Researcher: The target is a Crp/Fnr family transcriptional regulator from Paenibacillaceae: MKEILFLRKLPLFEQLSEEEIAEIASLLVIKEYDKGSNLFWEKEEGNELYIIQSGAVKIYRQEEGREIILTVFHAHDYFGEMALFGDQSVRSASASTLDKTKVFILRRVHFLELLQKKPDIFIKILNTTLERLRKANELIADLAFNSANSRVARLLFRLSEEQTGQYVIPLKLTHHQIADMTATTRETVTKILSDMQNRGIIQIIRKQITITDPEELKACASLE

The starting binder is this nanobody, with both chains numbered sequentially: EVQLVESGGGVVQPGGSLRLSCAASGSDFISNFAAWYRQAPGKQRELVALISYSGDPSSADSVKGRFTISRVNAKDTVYLQMNSLRPEDTALYYCYMFFRRRGKDSEYWGQGTLVTVSS

Backbone model:
């Protein structure tokens, strides 16, 4: 009974009748996990969709001995769907609980049957997937800007020469040249140099760059 | 292992010209940018000219109009044409190349080639 009330609140099922919700509930397995439990591991075969009733789950990968958290899901979120479509049945990431977590589990066969019976659910899943893709693209852009910031700072520090207690770059550089030398875009360089100038790290007059705060520039260069 | 092979240094009279060259060997990749530095006796090493992968050159104000950097990417070779040489251009000239491969940065310095301008 509590399960049916919870399922009715999910955007995935919002347009389903009471009878349809009860049918879906009959296909679910309910599990509870202690904090720090792994639900599945990267590269395992996956045949289940998870819906969080309570608690929180991190999605993560391990890279060179380091854990990289891709996202965190909370109550009303679902995950694990990527292994259920197409020829890819392998989990793309690991999932583990951050708190005591209760989930509903839907097997692949029942999930696919549900989609055939209720195509509107597929549209909801597609929209959620597109939103998650947009968020992943935003994260990629943020990481690229931060890495480019360090590369530009390192280039400026390398090219600078000390004159009377101040560092200057002894030749004129276009934003295109800097972008080419740092493997980024001209637009990104323009943003980075504008930010550094606004922060008092550099001064630019007719393409001549002066390092007005070399310690802060060095700090930016080291953030790789 | 990448090695930079420099050539073209020597002794020249004021107003004369020299052309320095620097070729990268041992690399399957073309440098992202290259530069020439020089160091005169008792002075700090200074940047003279640089050139990006696309061939966009820049020269220091002290040599602007007299020195021109260029590159031939097919051979990963960089040149410094030095015209209207002055005694103050006397220095050891170093080639520098920067490579970015699969997100990793590598930089290499040549051993230097001596340019002497004397009357």
């Amino acid at each position: 009974m509590k399960e049916i009330l919870f399922l009715r609140k999910l955007p995935l099922f919002e347009q389903l009748s009471e009878e349809e919700i009860a049918e879906i509930a009959s296909l679910l397995v309910i599990k509870e996990y202690d904090k720090g439990s792994n639900l599945f591991w990267e590269k395992e075969e996956g045949n289940e969709l998870y819906i969080i009733q309570s608690g929180a789950v991190k999605i993560y990968r391990q890279e060179e001995g380091r854990e990289i958290i891709l996202t965190v899901f909370h109550a009303h979120d679902y995950f694990g769907e990527m292994a259920l479509f197409g020829d890819q049945s392998v989990r793309s990431a690991s999932a583990s609980t951050l708190d005591k977590t209760k989930v509903f589990i839907l097997r692949r066969v029942h999930f696919l049957e549900l989609l055939q019976k209720k195509p509107d659910i597929f549209i909801k899943i597609l929209n959620t997937t597109l939103e998650r893709l947009r968020k992943a693209n935003e994260l990629i852009a943020d990481l690229a800007f931060n890495s480019a910031n360090s590369r530009v700072a390192r280039l400026l520090f390398r090219l600078s020469e000390e004159q009377t207690g101040q560092y200057v770059i002894p030749l004129k550089l276009t934003h295109h040249q800097i972008a080419d030398m740092t493997a980024t875009t001209r637009e990104t360089v323009t943003k980075i140099l504008s930010d550094m100038q606004n922060r008092g790290i550099i001064q630019i007059i007719r393409k001549q760059i002066t390092i007005t705060d070399p310690e802060e520039l060095k700090a930016c260069a080291s953030l790789e | 292992e990448v090695q930079l092979v420099e050539s073209g240094g020597g002794v020249v009279q004021p107003g004369g010209s020299l052309r320095l060259s620097c070729a990268a060997s041992g690399s399957d990749f073309i440098s992202n940018f290259a530069a020439w530095y020089r160091q005169a006796p008792g002075k700090q090493r200074e940047l003279v000219a640089l050139i990006s992968y696309s061939g966009d050159p820049s020269s220091a104000d002290s040599v602007k109009g007299r020195f021109t950097i260029s590159r031939v990417n097919a051979k990963d070779t960089v040149y410094l044409q030095m015209n209207s040489l002055r005694p103050e251009d006397t220095a050891l000239y170093y080639c520098y190349m920067f490579f970015r491969r699969r997100g990793k940065d590598s930089e290499y310095w040549g051993q230097g080639t001596l340019v002497t301008v004397s009357s």

Modeller: All structures and outcomes here come from predictions, not from measurements of binding.

Researcher: The first design changes binder serine 52 to threonine, aspartate 56 to serine and arginine 100 to tyrosine. Originally, Ser52 hydrogen-bonds to target Asp180, Asp56 bonds to target His176 and Gln177, and Arg100 lies against target Arg151. What happens?

Modeller: The modelled interaction gets much stronger, making this the current lead. Thr52 keeps its bond and adds packing against target Gln177 and Met181, Ser56 bonds to target Gln177, and Tyr100 rests on target Arg151 and Ala183. Relieving repulsion between the arginines may help, though the mutations share the credit.

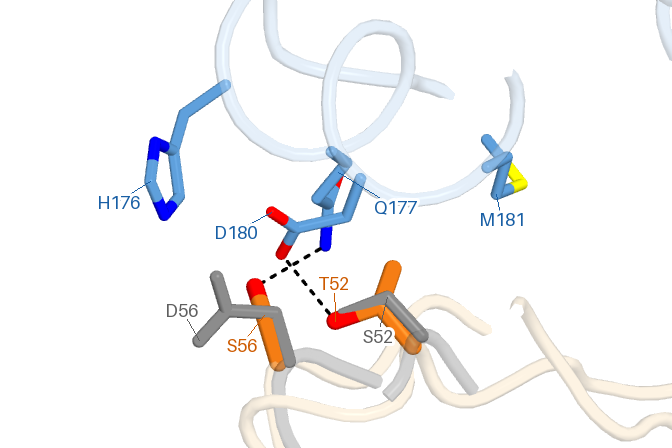
Serine 52 to threonine and aspartate 56 to serine, with old side chains gray, new ones orange, and target His176, Gln177, Asp180 and Met181 blue. In every panel, a dashed line is a polar contact in that particular model; the discussion ignores those that don't recur across predictions.

Researcher: What about phenylalanine 98 to glutamine? The ring leans on target Arg158.

Modeller: That is inferior by the score. Gln98 only grazes target Met181, and binder Asp105 loses its salt bridge to target Arg158, so the ring may help organize this region.

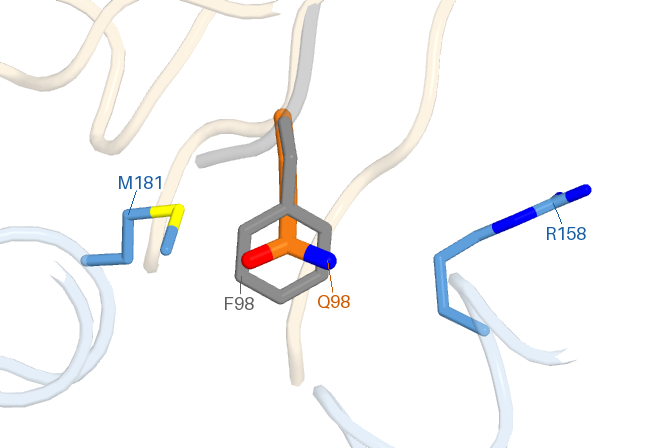
Phenylalanine 98 to glutamine near target Arg158 and Met181, with the old binder laid onto the new pose.

Researcher: Next come phenylalanine 33 to tyrosine, serine 58 to tyrosine and aspartate 105 to lysine. Phe33 contacts target Leu155, Leu159 and Met181, Ser58 meets target Leu171 and Lys172, and Asp105 pairs with target Arg154 and Arg158.

Modeller: The modelled interaction gets far weaker, with no reliable placement of the binder. Crowding or charge repulsion could contribute, but neither can be singled out.

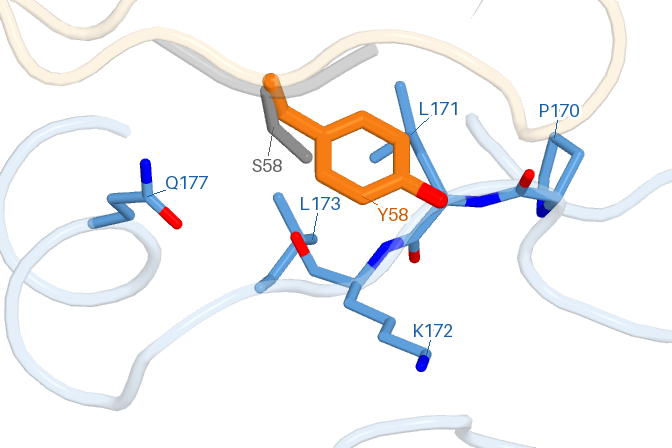
Serine 58 to tyrosine, laid onto the earlier pose near target Leu171, Lys172 and Leu173.

Researcher: And leucine 50 to lysine? The leucine nestles among target Leu171, Leu173 and Met181.

Modeller: By the score it is far inferior, and no dependable pose emerges. Burying a charge in this hydrophobic patch is probably costly.

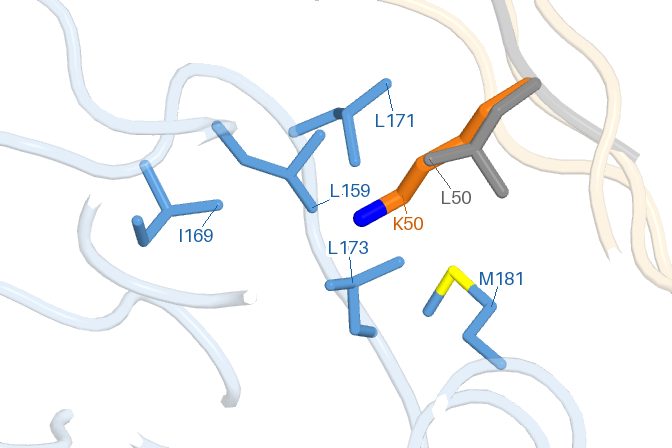
Leucine 50 to lysine, laid onto the earlier pose near target Leu171, Leu173 and Met181.

Researcher: How does tyrosine 53 to serine fare? This CDR2 tyrosine has no consistent target contact.

Modeller: The modelled interaction gets stronger, and this design becomes the current lead. Ser53 merely brushes target Asp180, so the contacts do not explain the gain.

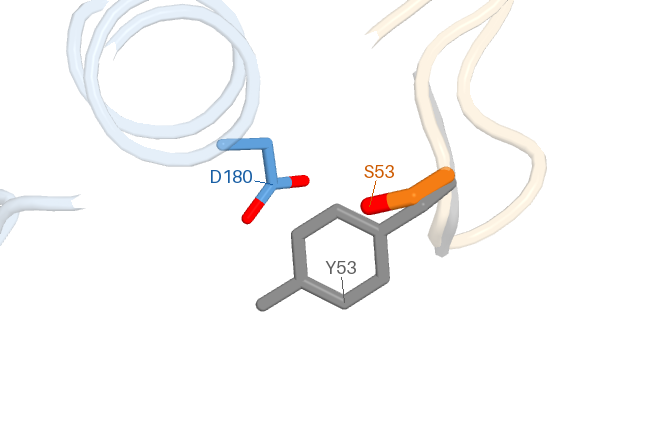
Tyrosine 53 to serine beside target Asp180.

Researcher: Now take phenylalanine 33 to isoleucine, serine 54 to leucine and serine 56 to glutamate. Phe33 sits on the hydrophobic patch, while the serines hydrogen-bond to target Asp180 and Gln177, respectively.

Modeller: This scores as far inferior to the current lead, and its placement is uncertain. Losing the ring, removing hydroxyls or bringing an acid near target Asp180 might each hurt.

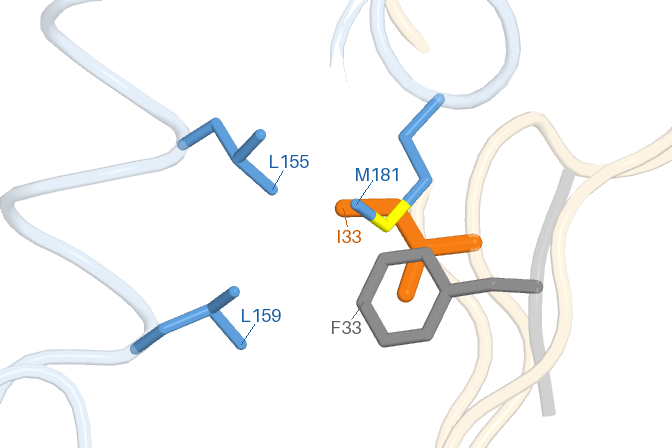
Phenylalanine 33 to isoleucine with target Leu155, Leu159 and Met181.

Researcher: What of aspartate 105 to tryptophan? In the current lead, this aspartate forms a salt bridge with target Arg154.

Modeller: The modelled interaction weakens. Trp105 lies against that arginine, and binder Thr52 loses contact with target Met181. Packing apparently cannot replace the charge pair.

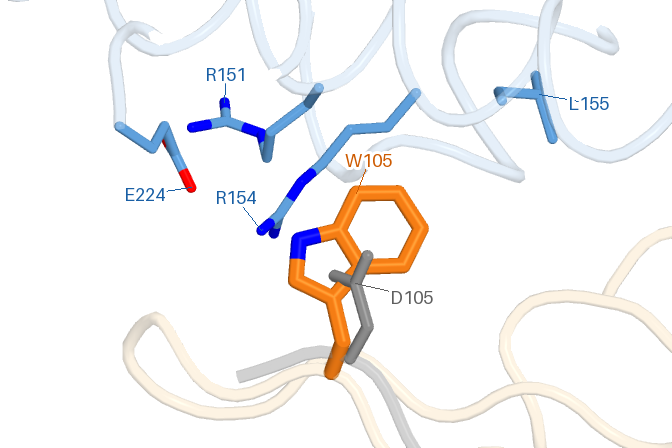
Aspartate 105 to tryptophan near target Arg151, Arg154 and Leu155.

Researcher: Suppose the mutation is leucine 50 to tyrosine, at the contact with target Leu171, Leu173 and Met181.

Modeller: A much weaker modelled interaction results. The binder adopts a different pose, with Tyr50 against target Leu5 and Arg8, suggesting that the larger ring fits the original site poorly.

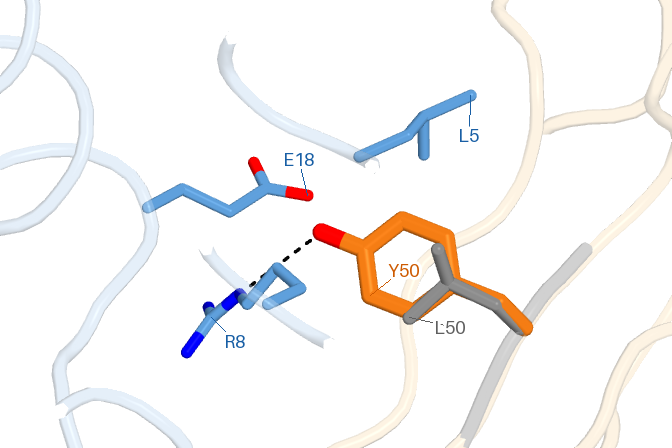
Leucine 50 to tyrosine with target Leu5, Arg8 and Glu18, the old binder laid onto the new pose.

Researcher: And tyrosine 100 to tryptophan? The tyrosine rests on target Arg151.

Modeller: It is inferior by the score. Trp100 touches target Arg151, Arg154 and Thr182 and hydrogen-bonds to the backbone of target Met181. These added contacts leave the decline unexplained.

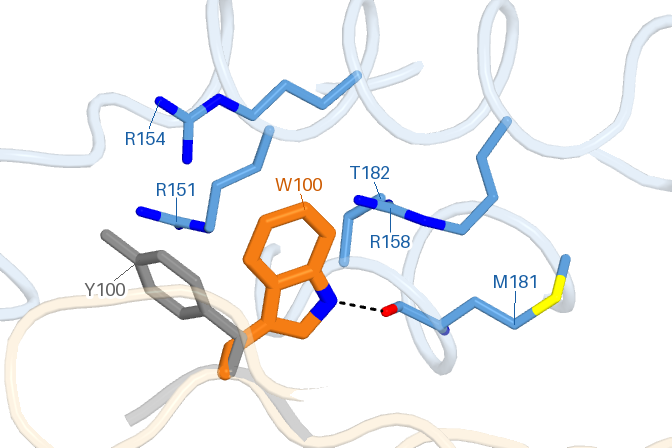
Tyrosine 100 to tryptophan near target Arg151, Arg154, Met181 and Thr182, the old binder laid onto the new pose.

Researcher: Another design combines phenylalanine 33 to serine, leucine 50 to tyrosine and serine 59 to phenylalanine. Phe33 and Leu50 cover the hydrophobic patch, while Ser59 skims target Leu171.

Modeller: The modelled interaction becomes far weaker, without a trustworthy pose. Disrupted hydrophobic packing is plausible, and Tyr50 is already damaging alone.

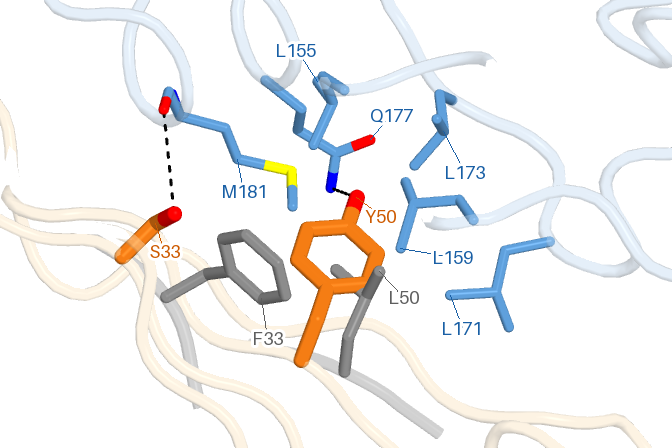
Leucine 50 to tyrosine and phenylalanine 33 to serine with target Leu155, Leu159, Leu171, Leu173 and Met181.

Researcher: What does serine 58 to aspartate do? The serine touches target Leu171 and hydrogen-bonds to the backbone of target Lys172.

Modeller: It weakens the modelled interaction. Asp58 keeps the packing but loses the bond, perhaps because a carboxylate cannot donate a hydrogen bond as a hydroxyl can.

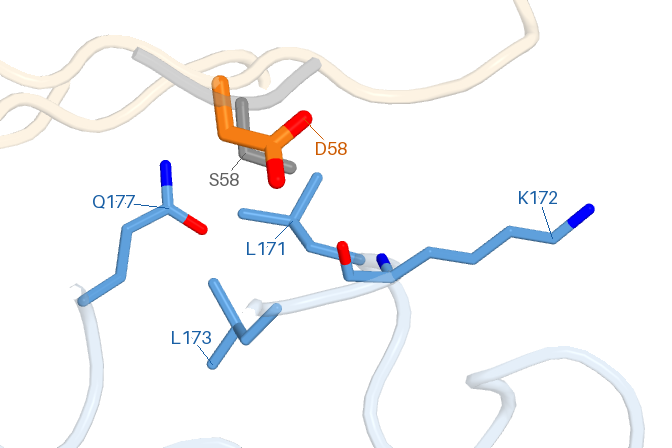
Serine 58 to aspartate beside target Leu171 and Lys172.

Researcher: Consider serine 56 to isoleucine, aspartate 105 to serine and glutamate 107 to aspartate. Ser56 bonds to target Gln177, and the acids pair with target Arg154 and Arg158, respectively.

Modeller: That combination is far inferior by the score. Ile56 contacts target His176 and Gln177, but both salt bridges disappear, which probably contributes. Ser105 lacks the charge, and Asp107 may be too short.

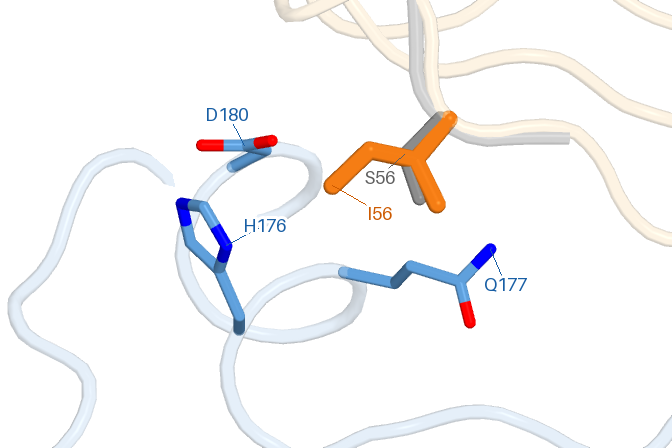
Serine 56 to isoleucine near target His176, Gln177 and Asp180.

Researcher: What about reverting threonine 52 to serine? The threonine fits against target Gln177, Asp180 and Met181, hydrogen-bonding to the aspartate.

Modeller: The modelled interaction gets weaker. Ser52 retains the bond but packs only against target Asp180, so threonine's methyl group seems to fill useful space.

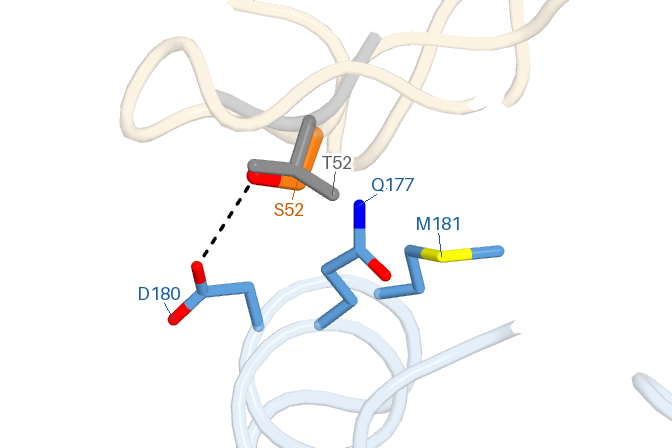
Threonine 52 to serine with target Gln177, Asp180 and Met181.

Researcher: Next are asparagine 32 to arginine, serine 54 to tyrosine and serine 56 to glutamine. Asn32 bonds to the backbone of target Asp180 and touches target Met181; the serines bond to target Asp180 and Gln177.

Modeller: By the score, this design is inferior. Arg32 adds contact with target Ala183, but Tyr54 bonds through its backbone instead, and Gln56 only packs. Losing the serines' hydrogen bonds may outweigh the added contact.

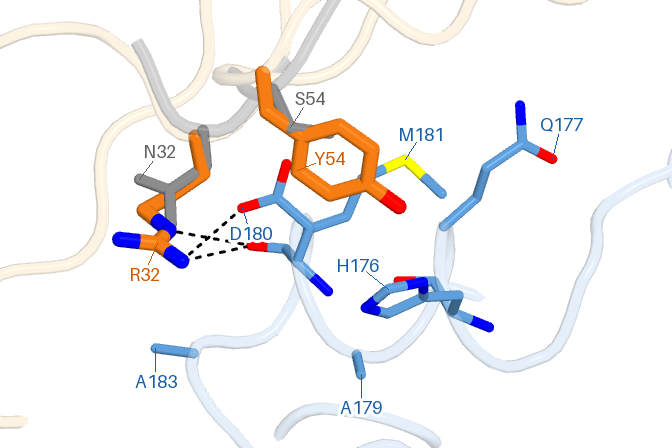
Asparagine 32 to arginine and serine 54 to tyrosine near target Asp180, Met181 and Ala183.

Researcher: How about leucine 50 to valine, serine 53 to asparagine and aspartate 105 to serine? Leu50 occupies the hydrophobic patch, Ser53 grazes target Asp180, and Asp105 pairs with target Arg154.

Modeller: Together they weaken the modelled interaction. Asn53 remains peripheral, Val50 misses target Leu173, Ser105 forms no salt bridge, and binder Thr52 loses its hydrogen bond. Any of these losses could matter.

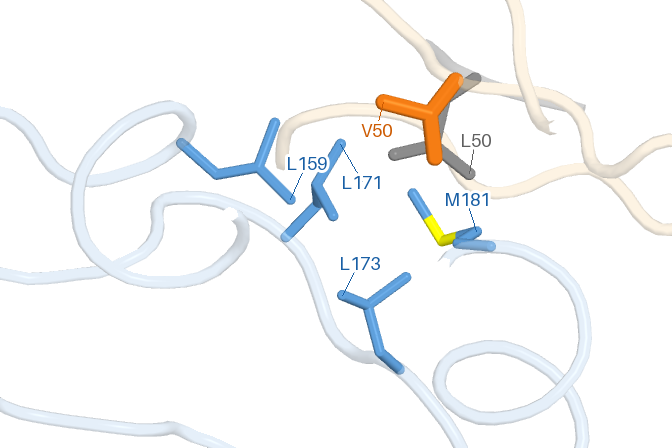
Leucine 50 to valine among target Leu159, Leu171, Leu173 and Met181.

Researcher: And phenylalanine 98 to tyrosine? In the current lead, the ring hardly reaches target Met181.

Modeller: The result is inferior by the score. Tyr98 meets target Arg158 and binder Tyr100 gains contacts, but binder Thr52 loses its bond to target Asp180. As with glutamine, a more polar residue here may unsettle contacts elsewhere.

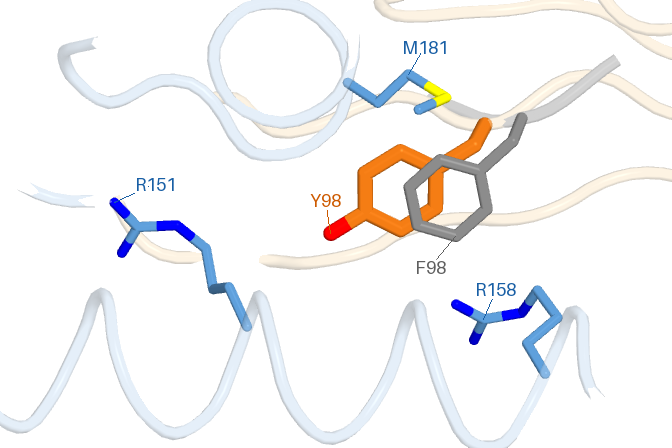
Phenylalanine 98 to tyrosine with target Arg151, Arg158 and Met181.

Researcher: What follows from tyrosine 100 to glutamate, aspartate 105 to glutamate and glutamate 107 to lysine? Their present partners are target Arg151, Arg154 and Arg158, respectively.

Modeller: The modelled interaction gets much weaker. Glu100 still touches target Arg151, and Glu105 bridges target Arg154 and Arg158, but Lys107 puts a positive charge beside the latter. Repulsion is a likely contributor, though no design isolates it.

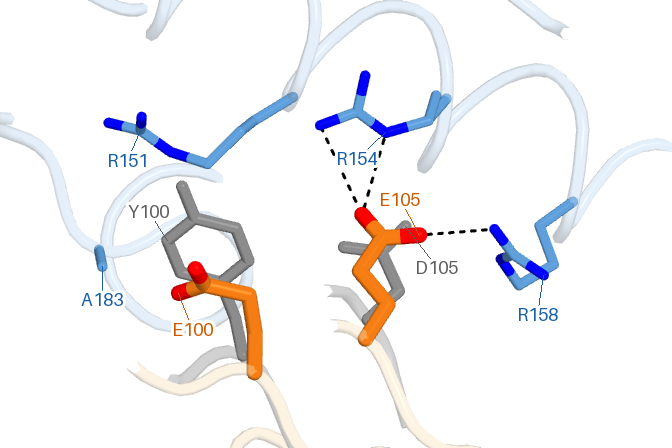
Tyrosine 100 to glutamate and aspartate 105 to glutamate near target Arg151, Arg154 and Arg158.

Researcher: Which design is best overall?

Modeller: The current lead, carrying serine 52 to threonine, tyrosine 53 to serine, aspartate 56 to serine and arginine 100 to tyrosine. It is far superior to the start by the score, with a moderately confident predicted interface.

Its sequence is: EVQLVESGGGVVQPGGSLRLSCAASGSDFISNFAAWYRQAPGKQRELVALITSSGSPSSADSVKGRFTISRVNAKDTVYLQMNSLRPEDTALYYCYMFFYRRGKDSEYWGQGTLVTVSS

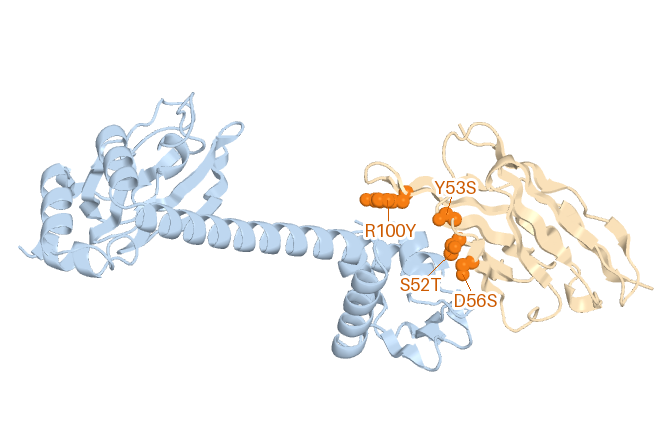
The final complex, with the target pale blue, the binder pale orange and side chains that differ from the start as orange spheres.

Researcher: What does this target want from a binder?

Modeller: The predictions favor a fitted hydrophobic center, with binder Phe33, Leu50 and framework Leu47 covering the target's leucines and Met181. Around it, they favor small hydroxyl side chains in CDR2: Thr52, Ser54 and Ser56 at target Gln177 and Asp180, and Ser58 at the backbone of target Lys172. Serine is also preferred to tyrosine at binder position 53. In CDR3, Tyr100, Asp105 and Glu107 complement target Arg151, Arg154 and Arg158.

Single mutations support the choices at binder positions 50, 52, 53, 58, 100 and 105, and keeping Phe98. Evidence for 33, 54, 56 and 107 comes only from combinations, and Leu47 is never varied. The predictions argue against lysine or a bulky ring at position 50, positive charges facing the target's arginines, and trading hydrogen bonds or salt bridges for extra bulk.